# Recognition of a Marinimicrobium LEA Type 2 Protein by a Helical Minibinder

The target was a LEA type 2 family protein from Marinimicrobium, possibly a single domain of it.

Target sequence: MIQRLRAFALIVLALTTLAGCQSWYNLKEPSVQVTGLRLLPSQGFQQRIAVDLNILNPNDRDLSLRGISYSIDINNIKLLEGASRQVPVLKAYEQTAVTLEVTAGLVEAVRIAEQVMRNGLGQGVDYRLEARLDFTRFLPDMTVIEEGRVPLTR

Starting 70-residue binder: DEEKIRRVLERFKEFLEERGKDEAAREIEELIESGEVKTVKDALRKALEISEKAGLEREGLEFLFEMVAQ

Computed backbone of the complex, before any changes:
């Protein structure tokens, strides 16, 4: 009887670990939407830009991130890459607001401004965000690419 | 692009005048009158360089983005 109880306990433990692995295979990619690009006060000789995101978690479980690594192109001009470790838990089935920061130096600033003036003020800017989501709990990283057009605001 | 170049340089001239940088503003005016600047990109670059020489590099960069932001 004790041997059968130990075997049952080992089978139950194995089944619970397999269920955890199965959740890995079923992880759906979060949806990332850029909702705005906002000017922040300069720091040193670089212009800071806030990248406002909504991240939709389409999964039935909360997702915790160790961080997000990201790069953004504005009007096809690549800005400096960034990383953030202060990302809220992405709650199941919810959108979570996240703000990232990037910087533009003089070269990028001139190129972006020239293109905005060529296209016309008030037309917004094109963006391409590439974000690598670094999950906790032994989950694989995911890379999300989001493109669109938004205003560059104060 | 000639009209855009003039507009950019005039805005930077005003920016510099508002901050008491009359010598730098005259440098901008000379660029306008000479017609030596041929692209919007070069106009922006020269205006930022003149602003830097006047001690306003950070403020010039912020002004540039403020011109194009909404």
């Amino acid at each position: 009887m004790i041997q059968r109880l130990r075997a049952f306990a080992l089978i139950v433990l194995a089944l619970t670990t397999l269920a955890g692995c199965q959740s890995w295979y079923n992880l759906k990619e979060p949806s990332v939407q850029v909702t705005g690009l906002r000017l922040l006060p300069s720091q040193g000789f670089q212009q800071r830009i806030a990248v406002d995101l909504n991240i939709l978690n389409p999964n039935d479980r909360d997702l915790s991130l160790r961080g997000i690594s990201y790069s953004i192109d504005i009007n096809n001009i690549k800005l400096l890459e960034g990383a953030s470790r202060q990302v809220p838990v992405l709650k199941a089935y919810e959108q979570t607001a996240v703000t990232l920061e990037v910087t533009a130096g003089l070269v990028e600033a001139v190129r972006i401004a020239e293109q905005v003036m060529r296209n016309g003020l008030g037309q917004g800017v094109d963006y391409r965000l590439e974000a690598r989501l670094d999950f906790t709990r032994f989950l694989p990283d995911m890379t999300v690419i989001e493109e669109g057009r938004v205003p560059l605001t104060r | 692009d000639e009209e855009k170049i003039r507009r950019v340089l005039e805005r930077f001239k005003e920016f510099l005048e508002e901050r008491g940088k009359d010598e730098a503003a005259r440098e901008i005016e000379e660029l306008i009158e000479s017609g030596e600047v041929k692209t919007v990109k070069d106009a922006l670059r020269k205006a930022l360089e003149i602003s830097e020489k006047a001690g306003l590099e950070r403020e010039g960069l912020e002004f540039l983005f403020e011109m194009v932001a909404q």

The site on the target comprised a largely nonpolar helical face from Leu106 to Arg118, strand residues Leu39 and Gln47, the Pro41–Phe45 loop, and loop residues Leu121 and Leu152–Arg154. Nothing was measured in a laboratory; structures and outcomes alike were computed. Each mutant was made from the current lead, initially the starting binder, and compared with it.

## The binder's fourth helix

With E62N and V68N, predicted binding deteriorated sharply. Binder Glu62 had hydrogen-bonded to target Ser42, while Val68 lay against the target's Ala113, Val116 and Met117. The mutant could not be placed reliably. A polar amide may suit that nonpolar patch poorly, but the edits were not separated.

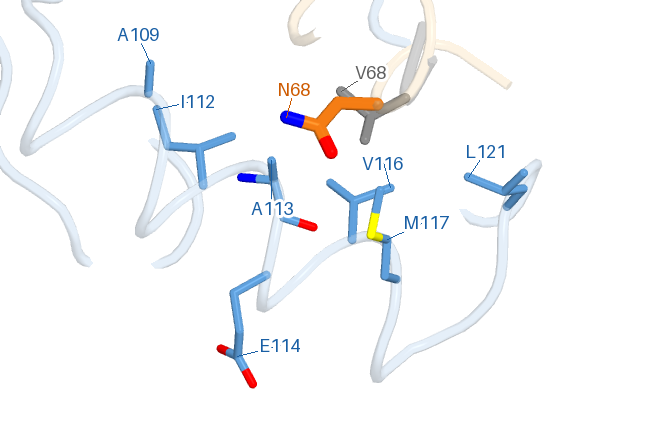
V68N laid onto the earlier pose near target Ala113, Val116 and Met117, with the old side chain gray, the new orange and target residues blue. The close-ups each come from a single predicted structure, whose polar contacts are dashed; the description keeps to bonds found in a majority of the models.

The computed affinity of the R58G, L61A mutant came out far behind. Binder Arg58 had rested on target Ser42, and Leu61 on target Gln46 and Gln47. No dependable pose emerged; lost packing and glycine's weak helix propensity could both have contributed.

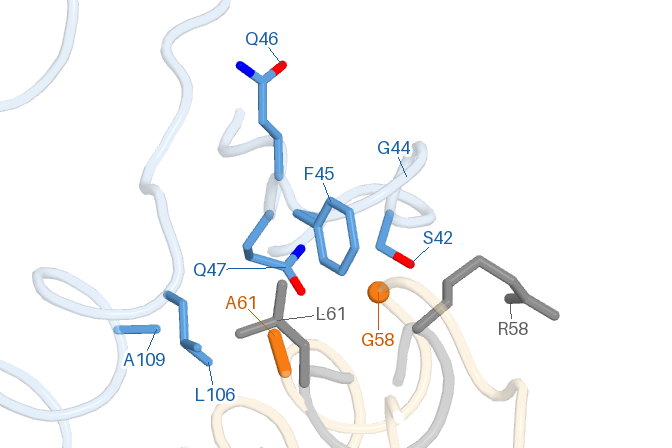
R58G and L61A beside target Ser42, Gln46 and Gln47.

After L64W and V68I, modelled binding moved steeply downward. Binder Leu64 had fitted against target Ala109 and Ala113, next to Val68. The mutant's placement was uncertain, perhaps because the larger side chains crowded the target helix.

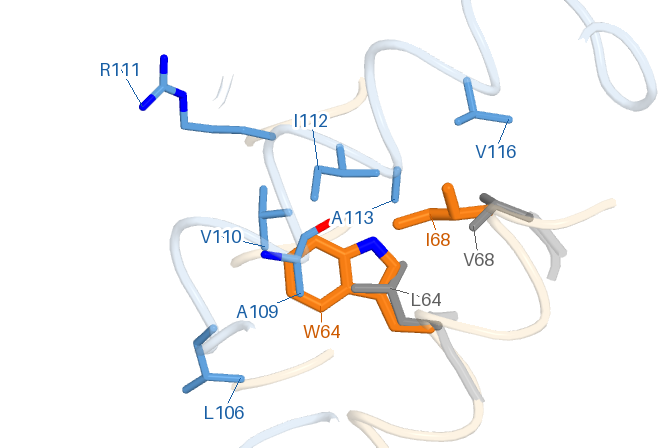
L64W and V68I laid onto the earlier pose near target Ala109, Ala113 and Val116.

## The helical face and neighboring strands

With K41E, the predicted interaction gained strength, and the mutant became the current lead. Binder Lys41, on the third helix, had only grazed target Val110 and Glu114, whereas glutamate packed against Val110. That closer fit may have helped, though the contacts did not explain why an acid was favored near Glu114.

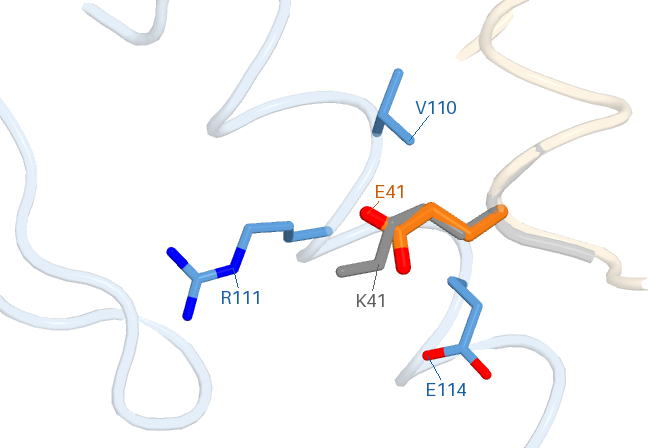
K41E beside target Val110, Arg111 and Glu114.

F65Y registered a large drop in predicted affinity. Binder Phe65 had nestled among the target's Leu39, Gln47, Ala104, Ala109, Ile112 and Leu152. One added hydroxyl left no credible pose, suggesting that this mostly nonpolar pocket lacked room or a hydrogen-bonding partner for it.

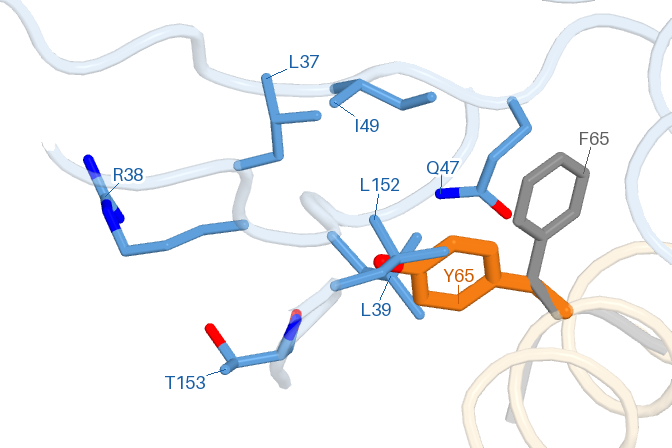
F65Y laid onto the earlier pose near target Leu39, Gln47 and Leu152.

With L61S and Q70W, expected binding worsened greatly. Binder Leu61 had contacted target Gln46 and Gln47, and Gln70 had touched target Gly122 and made a backbone hydrogen bond with Leu152. No reliable complex was obtained. Shortening residue 61 again accompanied a loss, although tryptophan could have shared the blame.

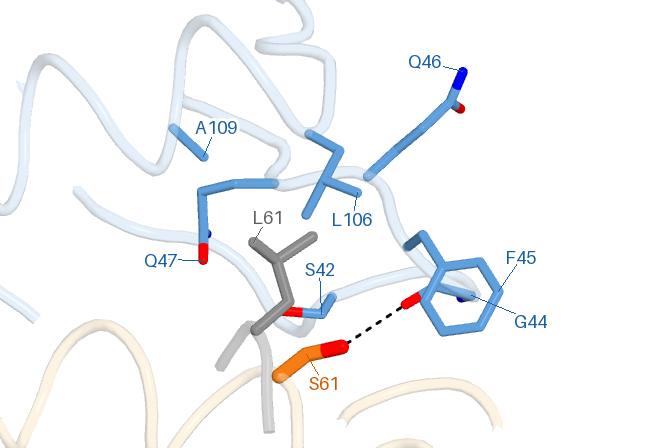
L61S beside target Phe45, Gln46 and Gln47.

The E62W, F65Y mutant fell far behind in computed affinity. It altered both the binder's hydrogen-bond partner for target Ser42 and its pocket-filling ring, and its pose was unresolved. Since F65Y alone had done as much, the effect of tryptophan remained unknown.

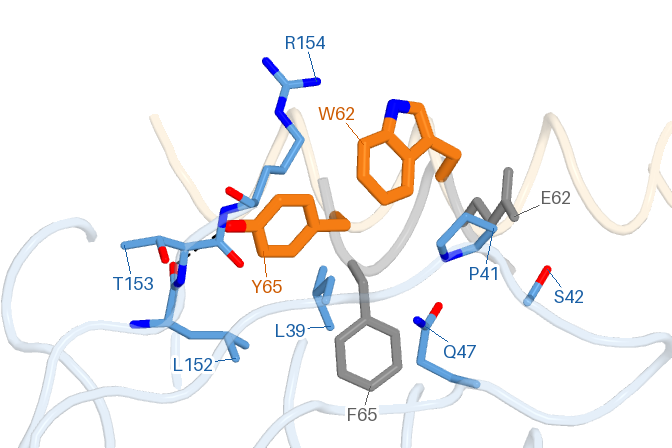
E62W and F65Y near target Leu39, Ser42, Gln47 and Arg154.

## Around the target's Ser42–Phe45 loop

After E57A and R58S, modelled binding moved strongly upward, and both edits were carried forward. Binder Glu57 had touched target Phe45; alanine reached Gly44 as well. Where Arg58 had merely leaned on target Ser42, serine hydrogen-bonded to it through the backbone and also to the backbone of Gly44. Binder Leu48 gained contact with Phe45, although Leu44 and Leu64 lost some helix packing. The shorter pair probably let the loop settle closer.

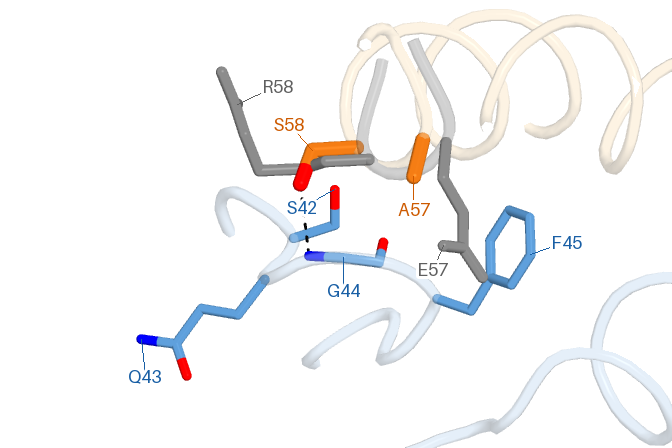
E57A and R58S beside target Ser42, Gly44 and Phe45.

With L61Y and Q70I, the predicted interaction lost much of its strength. Binder Leu61 had packed against target Phe45, Gln46 and Gln47. Tyrosine shifted toward Leu106 and Ala109 and hydrogen-bonded to the backbones of Phe45 and Leu106, but three other binder contacts with the loop disappeared. Ile70 also lacked glutamine's hydrogen bonds to target Gly122 and Leu152. The rigid ring may have displaced the loop.

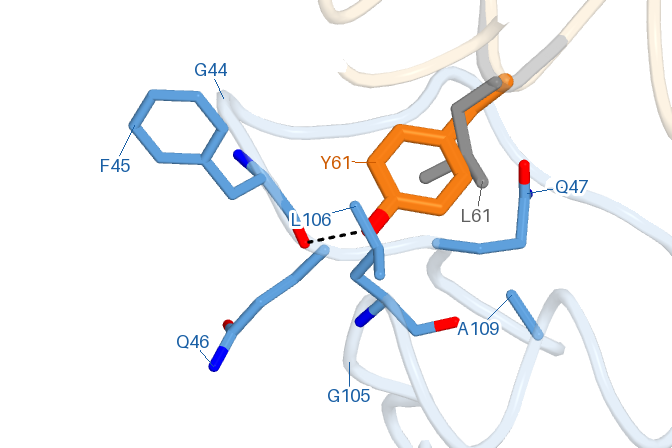
L61Y among target Phe45, Leu106 and Ala109.

L61M registered a rise in predicted affinity and was retained. Methionine kept leucine's contacts with target Phe45 and Gln47, gave up Gln46, and added Ser42, Leu106 and Ala109. Its flexible chain apparently bridged loop and helix, outweighing the loss of binder Gln70's hydrogen bond to target Gly122.

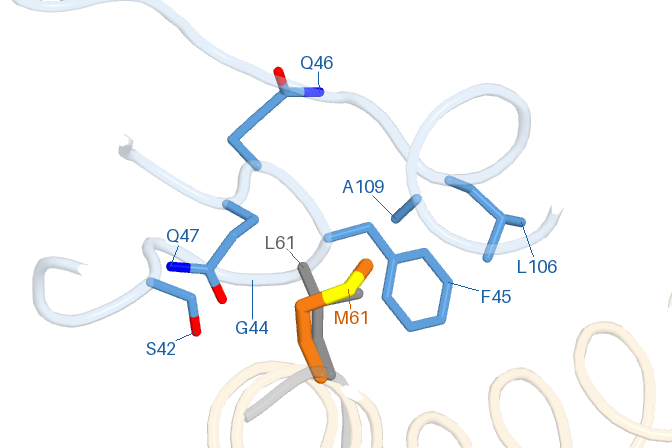
L61M among target Ser42, Phe45, Gln47, Leu106 and Ala109.

## The target helix and the interface rim

With L44I and L64Q, predicted binding deteriorated markedly. Binder Ile44 preserved leucine's contacts with target Val110, Glu114 and Met117, whereas Gln64 kept Ala113 but lost Ala109. An amide against that nonpolar face was the likelier liability.

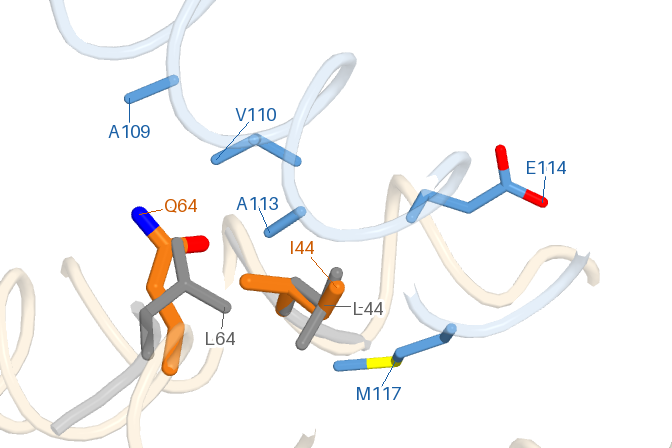
L44I and L64Q against target Ala109, Val110, Ala113, Glu114 and Met117.

The computed affinity of the E62D, Q70E mutant came out about even, and it was not adopted. Binder Asp62 kept glutamate's hydrogen bond to the backbone of target Ser42 and added another to that residue. Gln70 had only brushed target Leu121 and Gly122, and Glu70 made no lasting contact, so little was apparently at stake there.

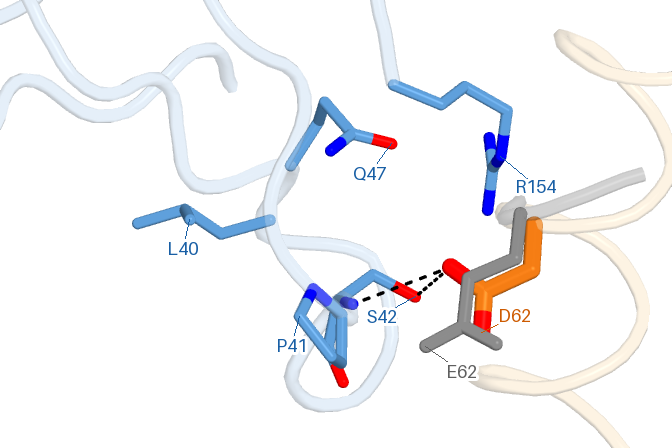
E62D near target Pro41, Ser42 and Arg154.

After L44I and A69L, modelled binding moved upward, giving a new current lead. Binder Ile44 retained target Val110 and Glu114 but released Met117, which binder Val40 now touched. Ala69 had scarcely reached target Leu39 and Leu152; leucine packed against both and against Leu121. Filling this hydrophobic corner plausibly helped, though neither edit was tried alone. The presence of L44I here also pointed to L64Q as the earlier problem.

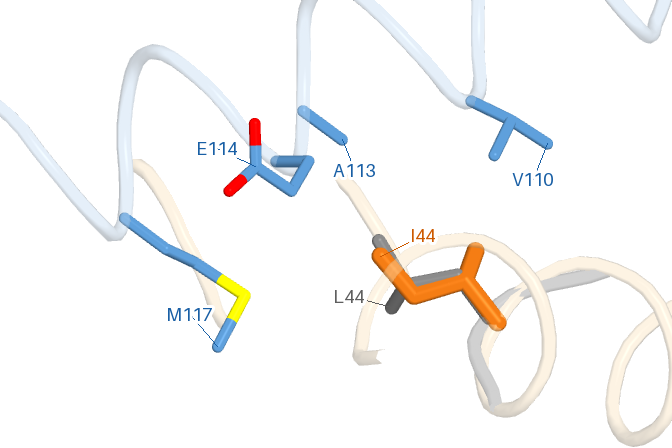
L44I beside target Val110, Glu114 and Met117.

With E62D and V68A, the predicted interaction roughly kept its strength, and the current lead stood. Binder Asp62 exchanged a backbone hydrogen bond with target Arg154 for a second bond to Ser42. Ala68 still met target Ala113, Val116 and Met117, suggesting that a small nonpolar group sufficed.

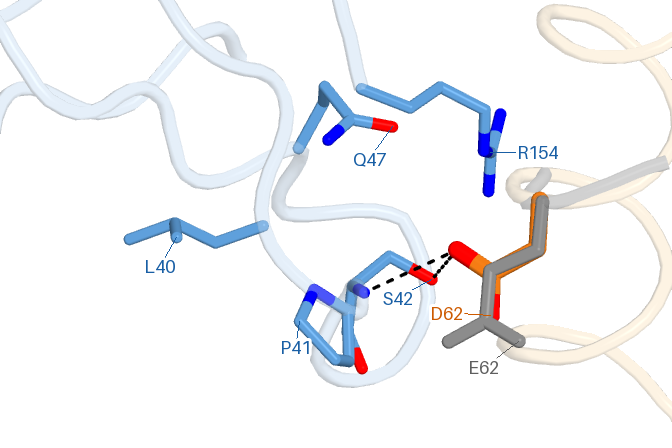
E62D beside target Ser42, Gln47 and Arg154.

## The loop, the pocket and their surroundings

S58M with F65M registered a steep fall in predicted affinity. Binder Met58 lost serine's hydrogen bonds to target Ser42 and Gly44. Met65 kept target Leu39 and Gln47 but lost the ring's contacts with Ala109, Ile112 and Ala113. Either loss could have been responsible, and a new salt bridge from binder Glu41 to target Arg111 did not compensate.

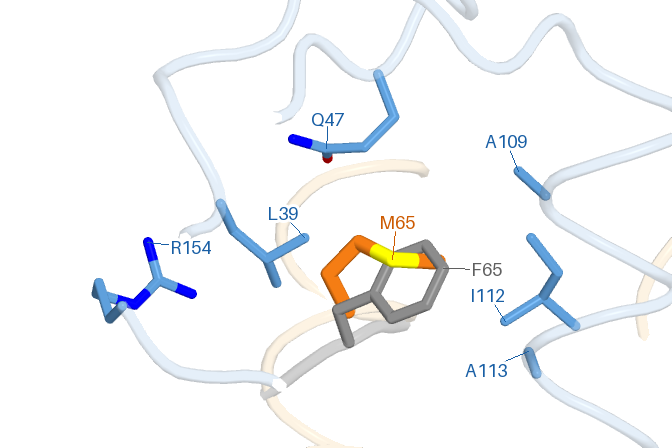
F65M among target Leu39, Gln47, Ala109, Ile112 and Ala113.

With L48N, expected binding deteriorated severely. Binder Leu48 had packed against target Phe45 and Leu106, and the mutant had no trustworthy pose. The shorter, polar asparagine probably could not cover these hydrophobic side chains, and may also have weakened the binder's third helix.

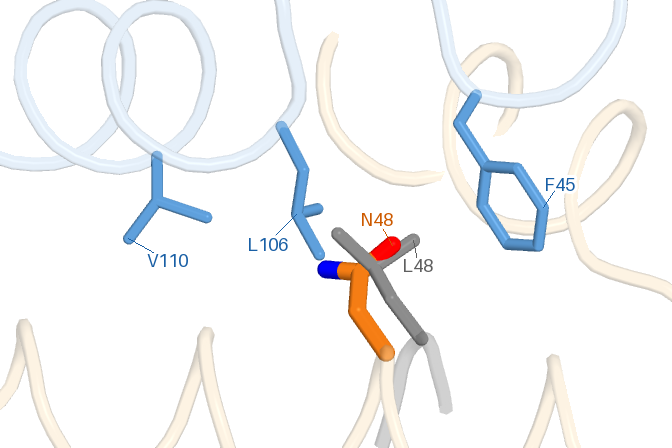
L48N beside target Phe45, Leu106 and Val110.

The computed affinity of the V40P, V68A mutant came out about level, and the edits were not kept. Binder Val40 had packed against target Glu114 and Met117, while proline only skimmed Glu114. Ala68 again preserved valine's three contacts, and binder Met67 picked up target Met117, perhaps offsetting the loss.

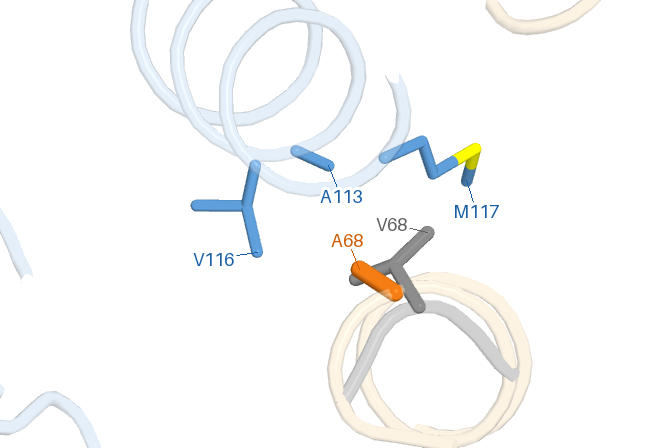
V68A beside target Ala113, Val116 and Met117.

## What the target asked of a binder

The best design carried K41E, L44I, E57A, R58S, L61M and A69L. It had a confidently modelled interface and was predicted to bind far better than the starting binder.

Final sequence: DEEKIRRVLERFKEFLEERGKDEAAREIEELIESGEVKTVEDAIRKALEISEKAGLASEGMEFLFEMVLQ

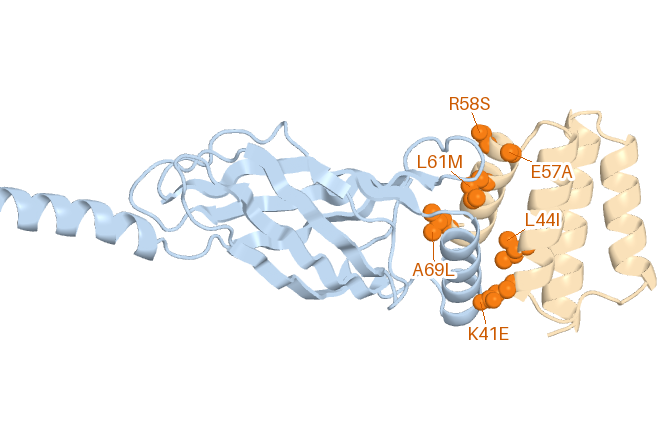
The final complex, with the target pale blue, the binder pale orange and side chains that differ from the start as orange spheres.

The predictions favored a hydrophobic center: binder Phe65 in the pocket between target Leu39 and the helix, Leu48 on target Phe45 and Leu106, and flexible Met61 between loop and helix. Binder Leu64 and a small nonpolar residue at 68 suited the face around target Ala113. Leu69, introduced with Ile44, extended the packing to target Leu121 and Leu152.

At the target loop, they favored short side chains, the binder's Ala57 and hydrogen-bonding Ser58 together, with either acid at 62 to engage target Ser42. Glutamate was preferred to lysine at binder position 41, while 40 and 70 tolerated some change.

The clearest edits to avoid were F65Y and L48N, each predicted to be very damaging alone. On evidence from paired edits only, the predictions also disfavored small or aromatic residues at 61, glycine or methionine at 58, methionine at 65, and amides or added bulk at 64 and 68.